# Mutating a nanobody against a putative URI-domain endonuclease

The target was a putative endonuclease containing a URI domain, from the Bacteroidota/Chlorobiota group. The surface covered by the nanobody took in a strand bearing tyrosine, arginine and glutamate, hydrophobic side chains from nearby helices, and loops near both ends of the chain.

Target sequence: MKVPHTYITTNTYNKVIYTGVTSDIVKRVKQHKEKYYKGFSSRYNCDKLVFYREFPTMLEAIAFEKKLKAGNRKNKEKLINEMNPEWKDLSEGWYE

Starting nanobody sequence: EVQLVESGGGLVQAGGSLRLSCVASGITSTYSYLAWYRQPPGNERDWVATIIFRNTKYADSVKGRFTVSRDNAKNTLYLQMNSLEPEDTATYYCWDATRGIWGQGTLVTVSS

All interfaces were computer models, and every effect on binding was predicted from them rather than measured. Residues are numbered sequentially along each chain, not by an antibody convention.

At the start, the binder's first antigen-binding loop, CDR1, reached target Met1, Val26, Tyr52, Met83, Leu90 and Trp94. CDR2 lay along target Glu92, Gly93 and Trp94, while CDR3 met target Tyr52, Arg53, Glu54 and Met83. Each candidate was a mutant of the working design, the best binder found up to that point, and was compared with it.

## N55H

Computed binding went down sharply with N55H in CDR2. Binder Asn55 had formed a hydrogen bond to the backbone of target Glu92, whereas the histidine candidate could not be placed reliably on the target. Histidine can also donate a hydrogen bond, but its ring is larger than an amide and may have missed the required geometry. Asn55 was retained.

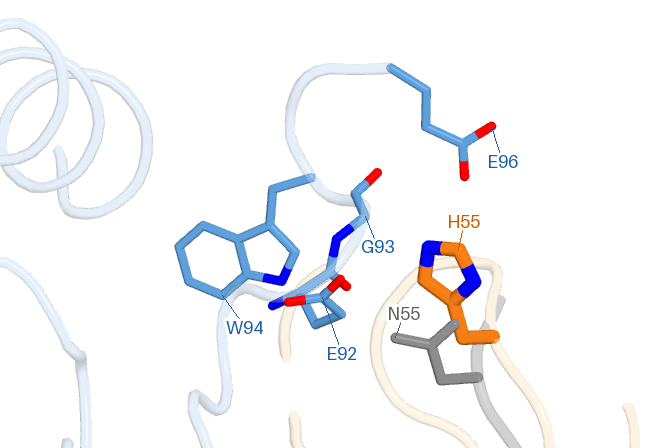
N55H is shown near target Glu92, Gly93 and Trp94, with the old side chain in gray, the new one in orange and target residues in blue. Throughout, dashed lines are the polar contacts of just the one model drawn; the text counts only contacts that most of the models share.

## F53S

The CDR2 mutation F53S gave a large predicted loss. Binder Phe53 had rested against target Gly93 and Trp94, and with serine no dependable model of the complex emerged. A small polar side chain probably could not replace the broad nonpolar face of the ring, so phenylalanine stayed.

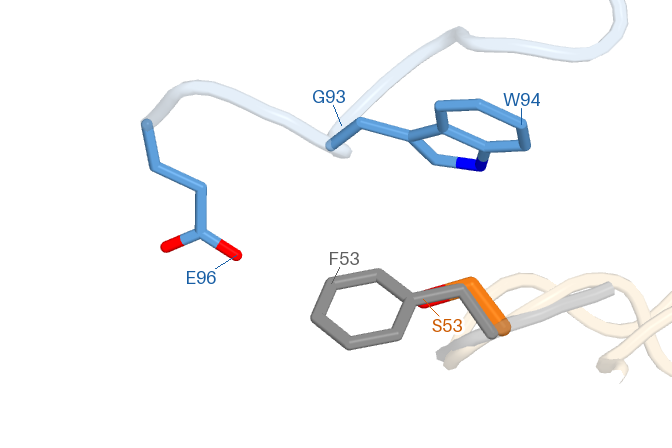
F53S is overlaid on the working design's pose beside target Gly93, Trp94 and Glu96.

## I27L

Predicted affinity rose with I27L in CDR1. Binder Ile27 had leaned on target Met1, yet Leu27 made no persistent contact with the target, so the contacts did not explain the gain. Moving the side-chain branch away from the backbone may have suited the loop's conformation. I27L entered the working design.

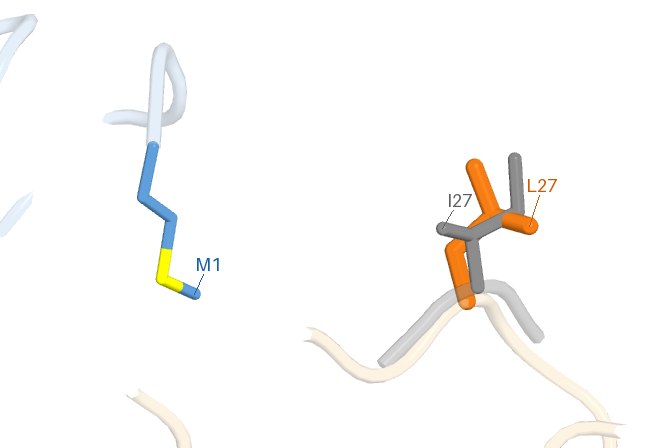
I27L is shown with target Met1.

## Y33R

Y33R, in CDR1, was predicted to be severely damaging. Binder Tyr33 had packed against target Met83 and Leu90 and hydrogen-bonded to the Met83 backbone. The arginine candidate had no well-defined binding position, plausibly because a flexible, charged side chain was a poor partner for these hydrophobic residues. It was discarded.

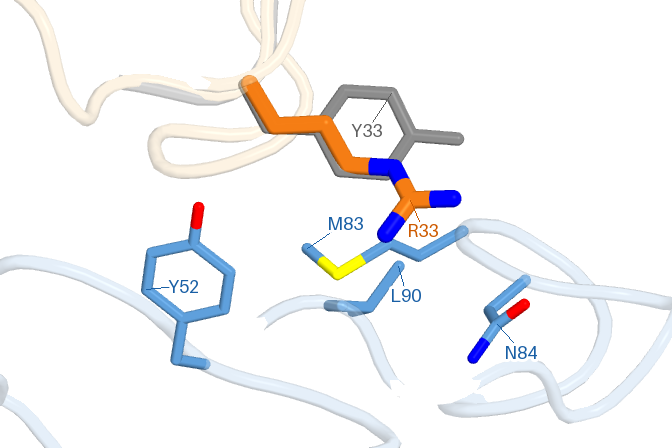
Y33R is superimposed on the working design's pose among target Tyr52, Met83 and Leu90.

## Y33G

The predicted effect of Y33G was strongly negative. Glycine removed both the ring that had covered target Met83 and Leu90 and its hydrogen-bonding hydroxyl, and the modelled complex became uncertain. Since no charge was introduced, this suggested that losing the tyrosine was costly in itself, although added backbone flexibility may have contributed. The binder kept Tyr33.

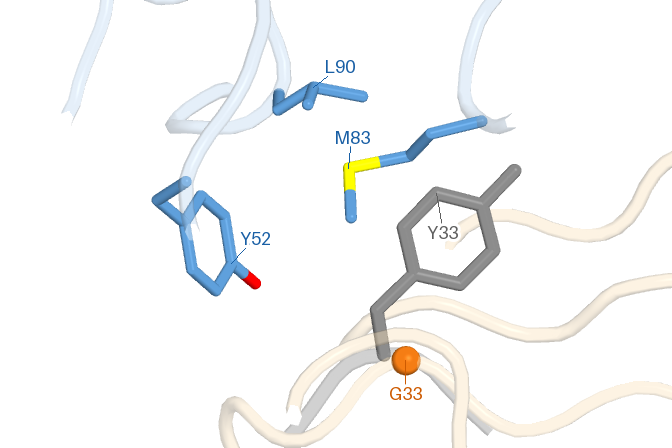
Y33G is shown beside target Tyr52, Met83 and Leu90.

## G100D

Computed binding was essentially unchanged by G100D in CDR3. Binder Gly100 had only grazed target Arg53. Asp100 lay against that arginine and formed a salt bridge with it, and binder Thr98 also gained packing there. An ion pair must repay the cost of stripping water from both charges, which may explain why the new contacts brought no net benefit. The mutation was not carried forward.

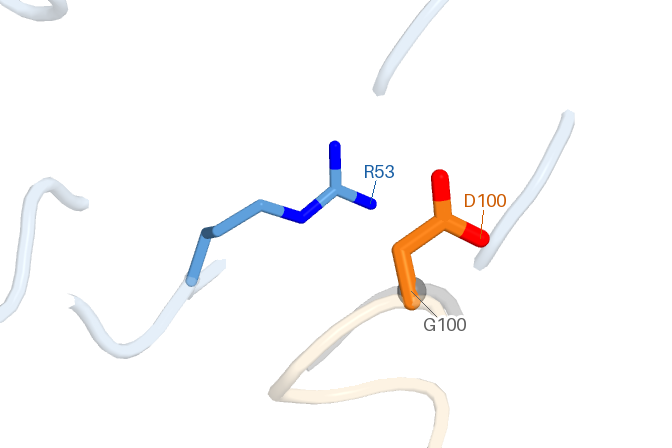
G100D is shown with target Arg53.

## A97M

Predicted affinity fell steeply with A97M in CDR3. The methyl group of binder Ala97 had sat against target Met83, but no credible arrangement was found for the methionine candidate. Both side chains are nonpolar, so excess size was the likelier problem. Alanine remained.

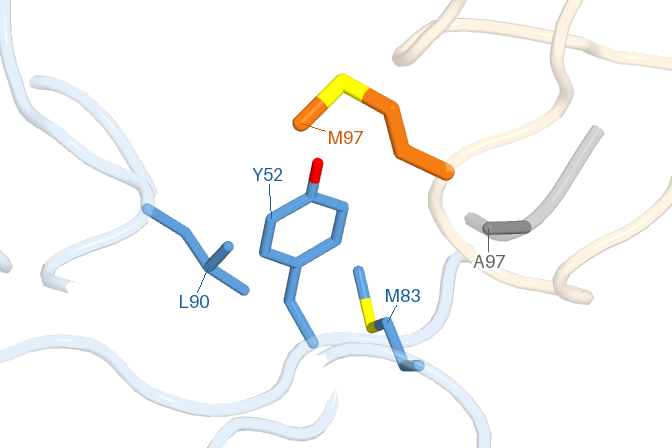
A97M is shown near target Tyr52, Met83 and Leu90.

## Y31M

A large predicted loss followed Y31M in CDR1. Binder Tyr31 had contacted target Val26 and Trp94 while its backbone hydrogen-bonded to target Tyr52. With methionine, the binder's placement was unresolved. Hydrophobic character alone was apparently insufficient without the shape of the ring, and the candidate was dropped.

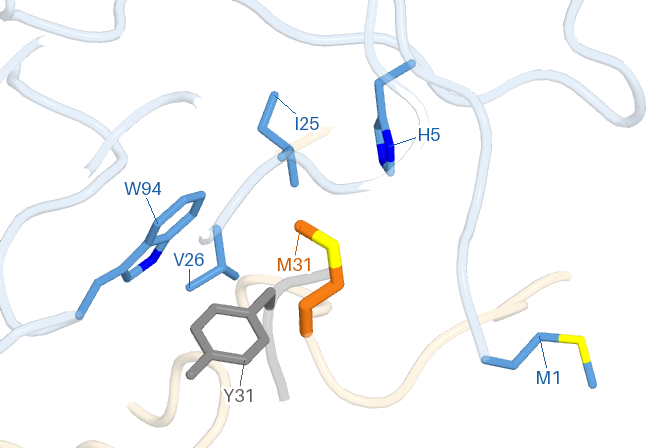
Y31M is shown among target Met1, His5, Ile25, Val26 and Trp94.

## I52F

I52F, in CDR2, was predicted to be tolerated, with little change either way. Binder Ile52 had brushed target Tyr52, Leu90 and Trp94. Phe52 packed more fully against Leu90, but binder Asn55 lost its hydrogen bond to the backbone of target Glu92. These changes may have cancelled, and the working design kept isoleucine.

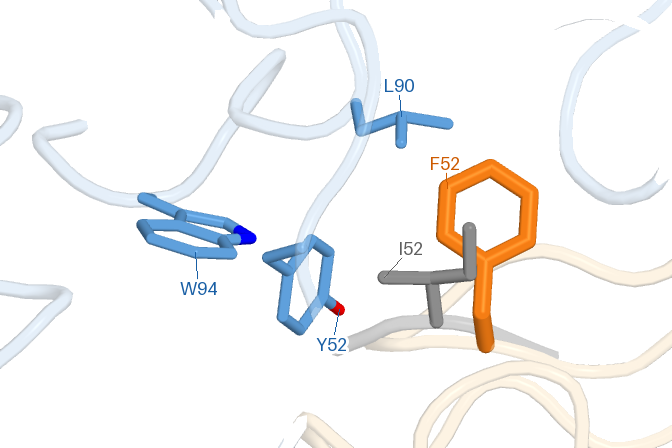
I52F is shown beside target Tyr52, Leu90 and Trp94.

## S29V

Computed binding went up with S29V in CDR1. Binder Ser29 had touched target Met1, whereas Val29 had no lasting target contact, and the nanobody shifted on the surface. Binder Thr28 now packed against target Val3 and hydrogen-bonded to target Glu54 through both backbone and side chain. In exchange, binder Tyr31, Phe53 and Ala97 lost packing against target Trp94, Gly93 and Met83, respectively.

The benefit was therefore probably indirect: valine restricts the backbone more than serine and may have repositioned its neighbour. The working design became I27L+S29V.

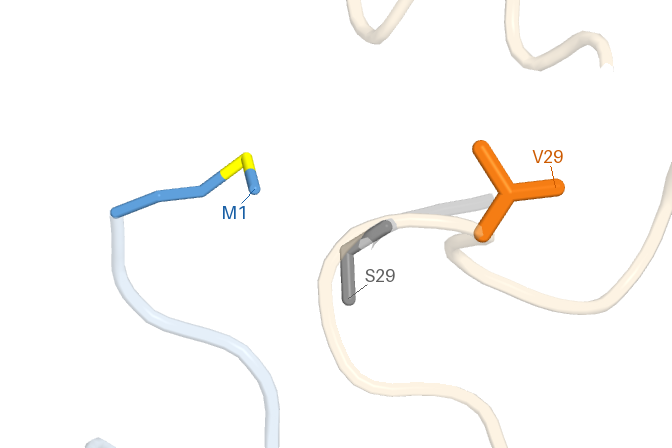
S29V is shown with target Met1.

## Y31E

Y31E had a strongly negative predicted effect. In the shifted complex, binder Tyr31 had lain against target Met1, Val3, Ile25 and Val26, keeping its backbone hydrogen bond to target Tyr52. Glutamate yielded no trustworthy placement. A carboxylate would suit this nonpolar patch poorly, although the earlier methionine result suggested that losing the ring also mattered. Tyr31 was retained.

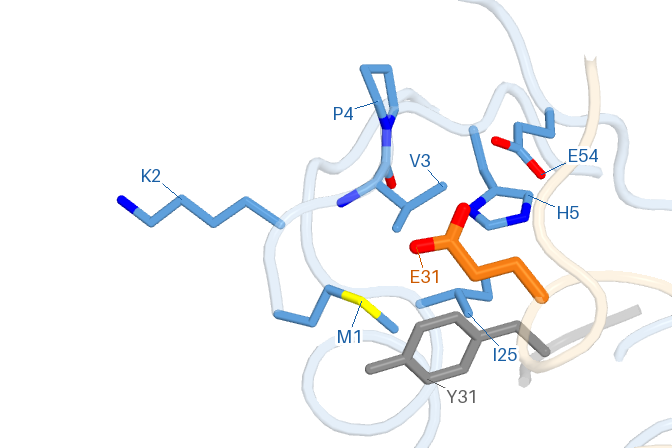
Y31E is overlaid on the working design's pose near target Met1, Val3, His5 and Ile25.

## T98I

With T98I in CDR3, computed binding went far down. Binder Thr98 had contacted target Arg53 and Met83, and its backbone had hydrogen-bonded to Arg53. The isoleucine complex could not be modelled with confidence. Replacing a hydroxyl with an ethyl group may have crowded a site where the backbone approached the target closely, and the mutation was rejected.

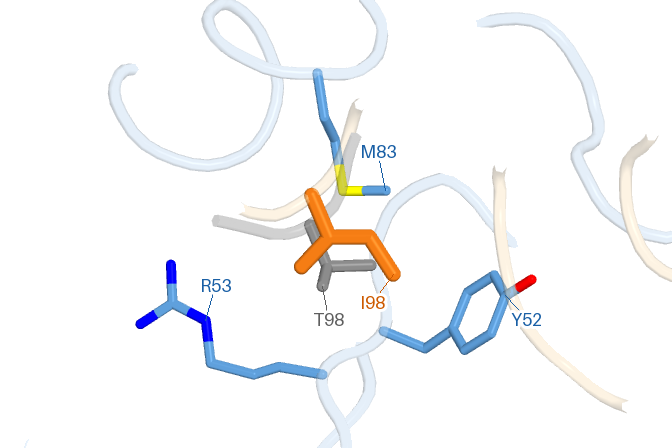
T98I is shown beside target Tyr52, Arg53 and Met83.

## Y33R in the I27L+S29V background

Introduced into the current working design, Y33R again gave a large predicted loss. Binder Tyr33 now rested on target Tyr52, Met83 and Leu90, and arginine left the binding position in doubt. The shift had apparently not relaxed the preference for an uncharged ring, so tyrosine stayed.

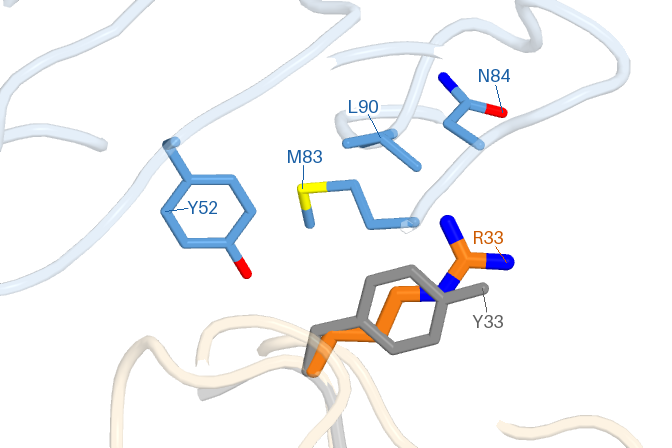
Y33R is superimposed on the working design's pose beside target Tyr52, Met83, Asn84 and Leu90.

## F53R

F53R was predicted to be highly damaging. Binder Phe53 had packed against target Val26 and Trp94, but no reliable complex was obtained with arginine. Arginine can stack on tryptophan, yet here it fared as poorly as serine had, suggesting a need for a large nonpolar surface. The working design was unchanged.

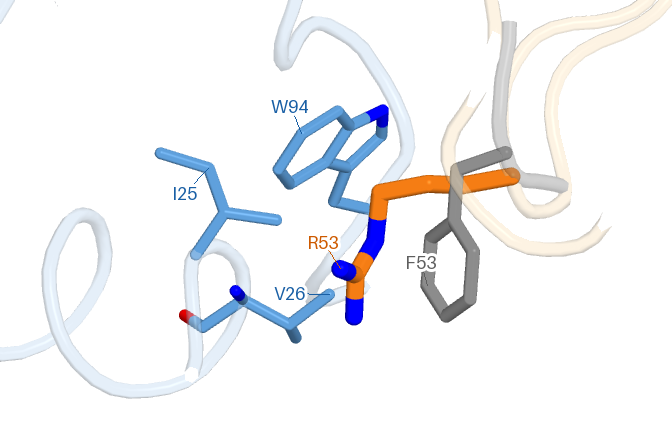
F53R is overlaid on the working design's pose near target Ile25, Val26 and Trp94.

## A97V

Predicted affinity fell with A97V. Since the shift, binder Ala97 had only skimmed target Met83. Val97 packed against it, and binder Tyr31 gained contact with target His5. However, binder Arg54 lost its packing against target Trp94, while target Arg53 lost both the backbone hydrogen bond from binder Thr98 and packing from binder Arg99. As with methionine, extra bulk seemed to disturb the surrounding fit. Ala97 was kept.

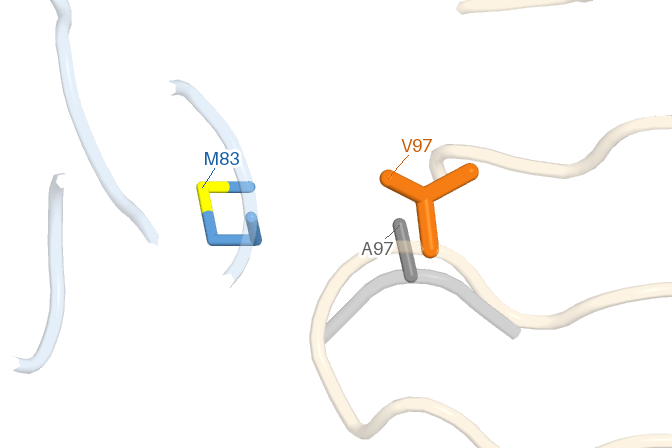
A97V is shown with target Met83.

## T98A

T98A was predicted to be advantageous. Like threonine, binder Ala98 contacted target Arg53 and Met83 and made the backbone hydrogen bond to Arg53, so the contacts alone did not account for the gain. Together with T98I, the result suggested that a smaller side chain let this part of CDR3 settle more easily. T98A joined the working design.

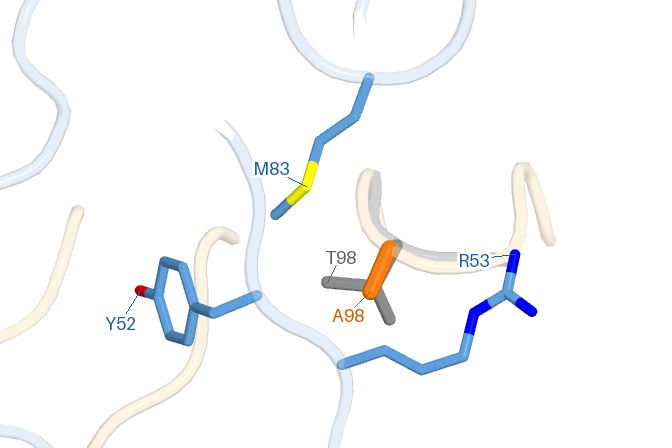
T98A is shown beside target Tyr52, Arg53 and Met83.

## I52Q

Computed binding went down with I52Q. By this stage, binder Ile52 was nestled against target Tyr52, Leu90 and Trp94. Gln52 kept a backbone hydrogen bond to Trp94 and added a hydrogen bond to the Leu90 backbone, but gave up the packing. Binder Tyr31 gained contact with target His5, while binder Arg54 lost its packing against target Trp94. Given that phenylalanine had been tolerated earlier, nonpolar contact appeared more valuable here than the added bond. Isoleucine was retained.

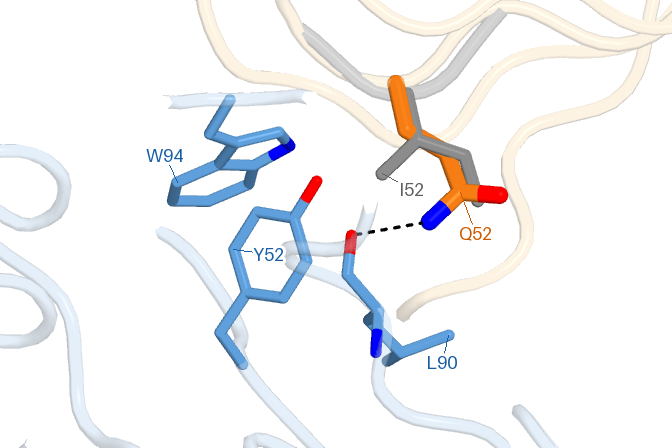
I52Q is shown among target Tyr52, Leu90 and Trp94.

## I27L+S29V+T98A

The best design overall was I27L+S29V+T98A, which had a confidently modelled interface and a large predicted gain over the starting nanobody.

Final nanobody sequence: EVQLVESGGGLVQAGGSLRLSCVASGLTVTYSYLAWYRQPPGNERDWVATIIFRNTKYADSVKGRFTVSRDNAKNTLYLQMNSLEPEDTATYYCWDAARGIWGQGTLVTVSS

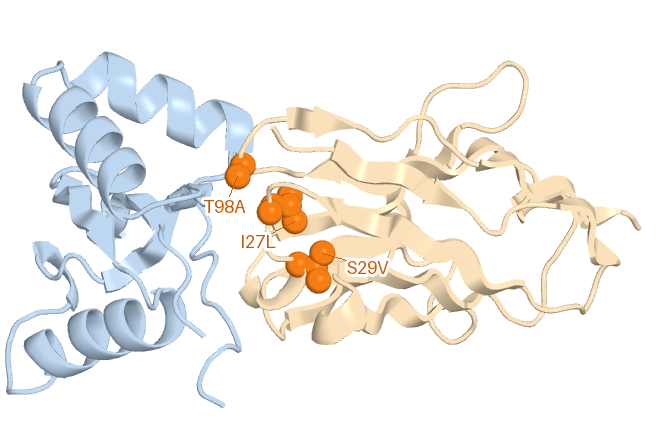
The whole final complex is shown with the target in pale blue, the binder in pale orange and the side chains of I27L+S29V+T98A as orange spheres.

## What the predictions favored against this target

The predictions favored aromatic side chains over the target's hydrophobic patches: binder Tyr31 against target Val3, Ile25 and Val26, binder Tyr33 against target Met83 and Leu90, and binder Phe53 against target Val26 and Trp94. Binder position 52 suited a nonpolar residue facing target Tyr52, Leu90 and Trp94. Hydrogen bonds accompanied this packing, notably from binder Asn55 to the backbone of target Glu92 and from binder Thr28 to target Glu54.

At binder positions 97 and 98, near target Met83 and Arg53, small alanines were preferred. Leu27 and Val29 were favored in CDR1 without steady target contacts, perhaps by shaping the loop. The changes to avoid, by these predictions, were replacing the aromatic rings with small, flexible or charged groups, enlarging binder residues 97 or 98, putting histidine at position 55, and trading the nonpolar packing of binder Ile52 for a hydrogen bond.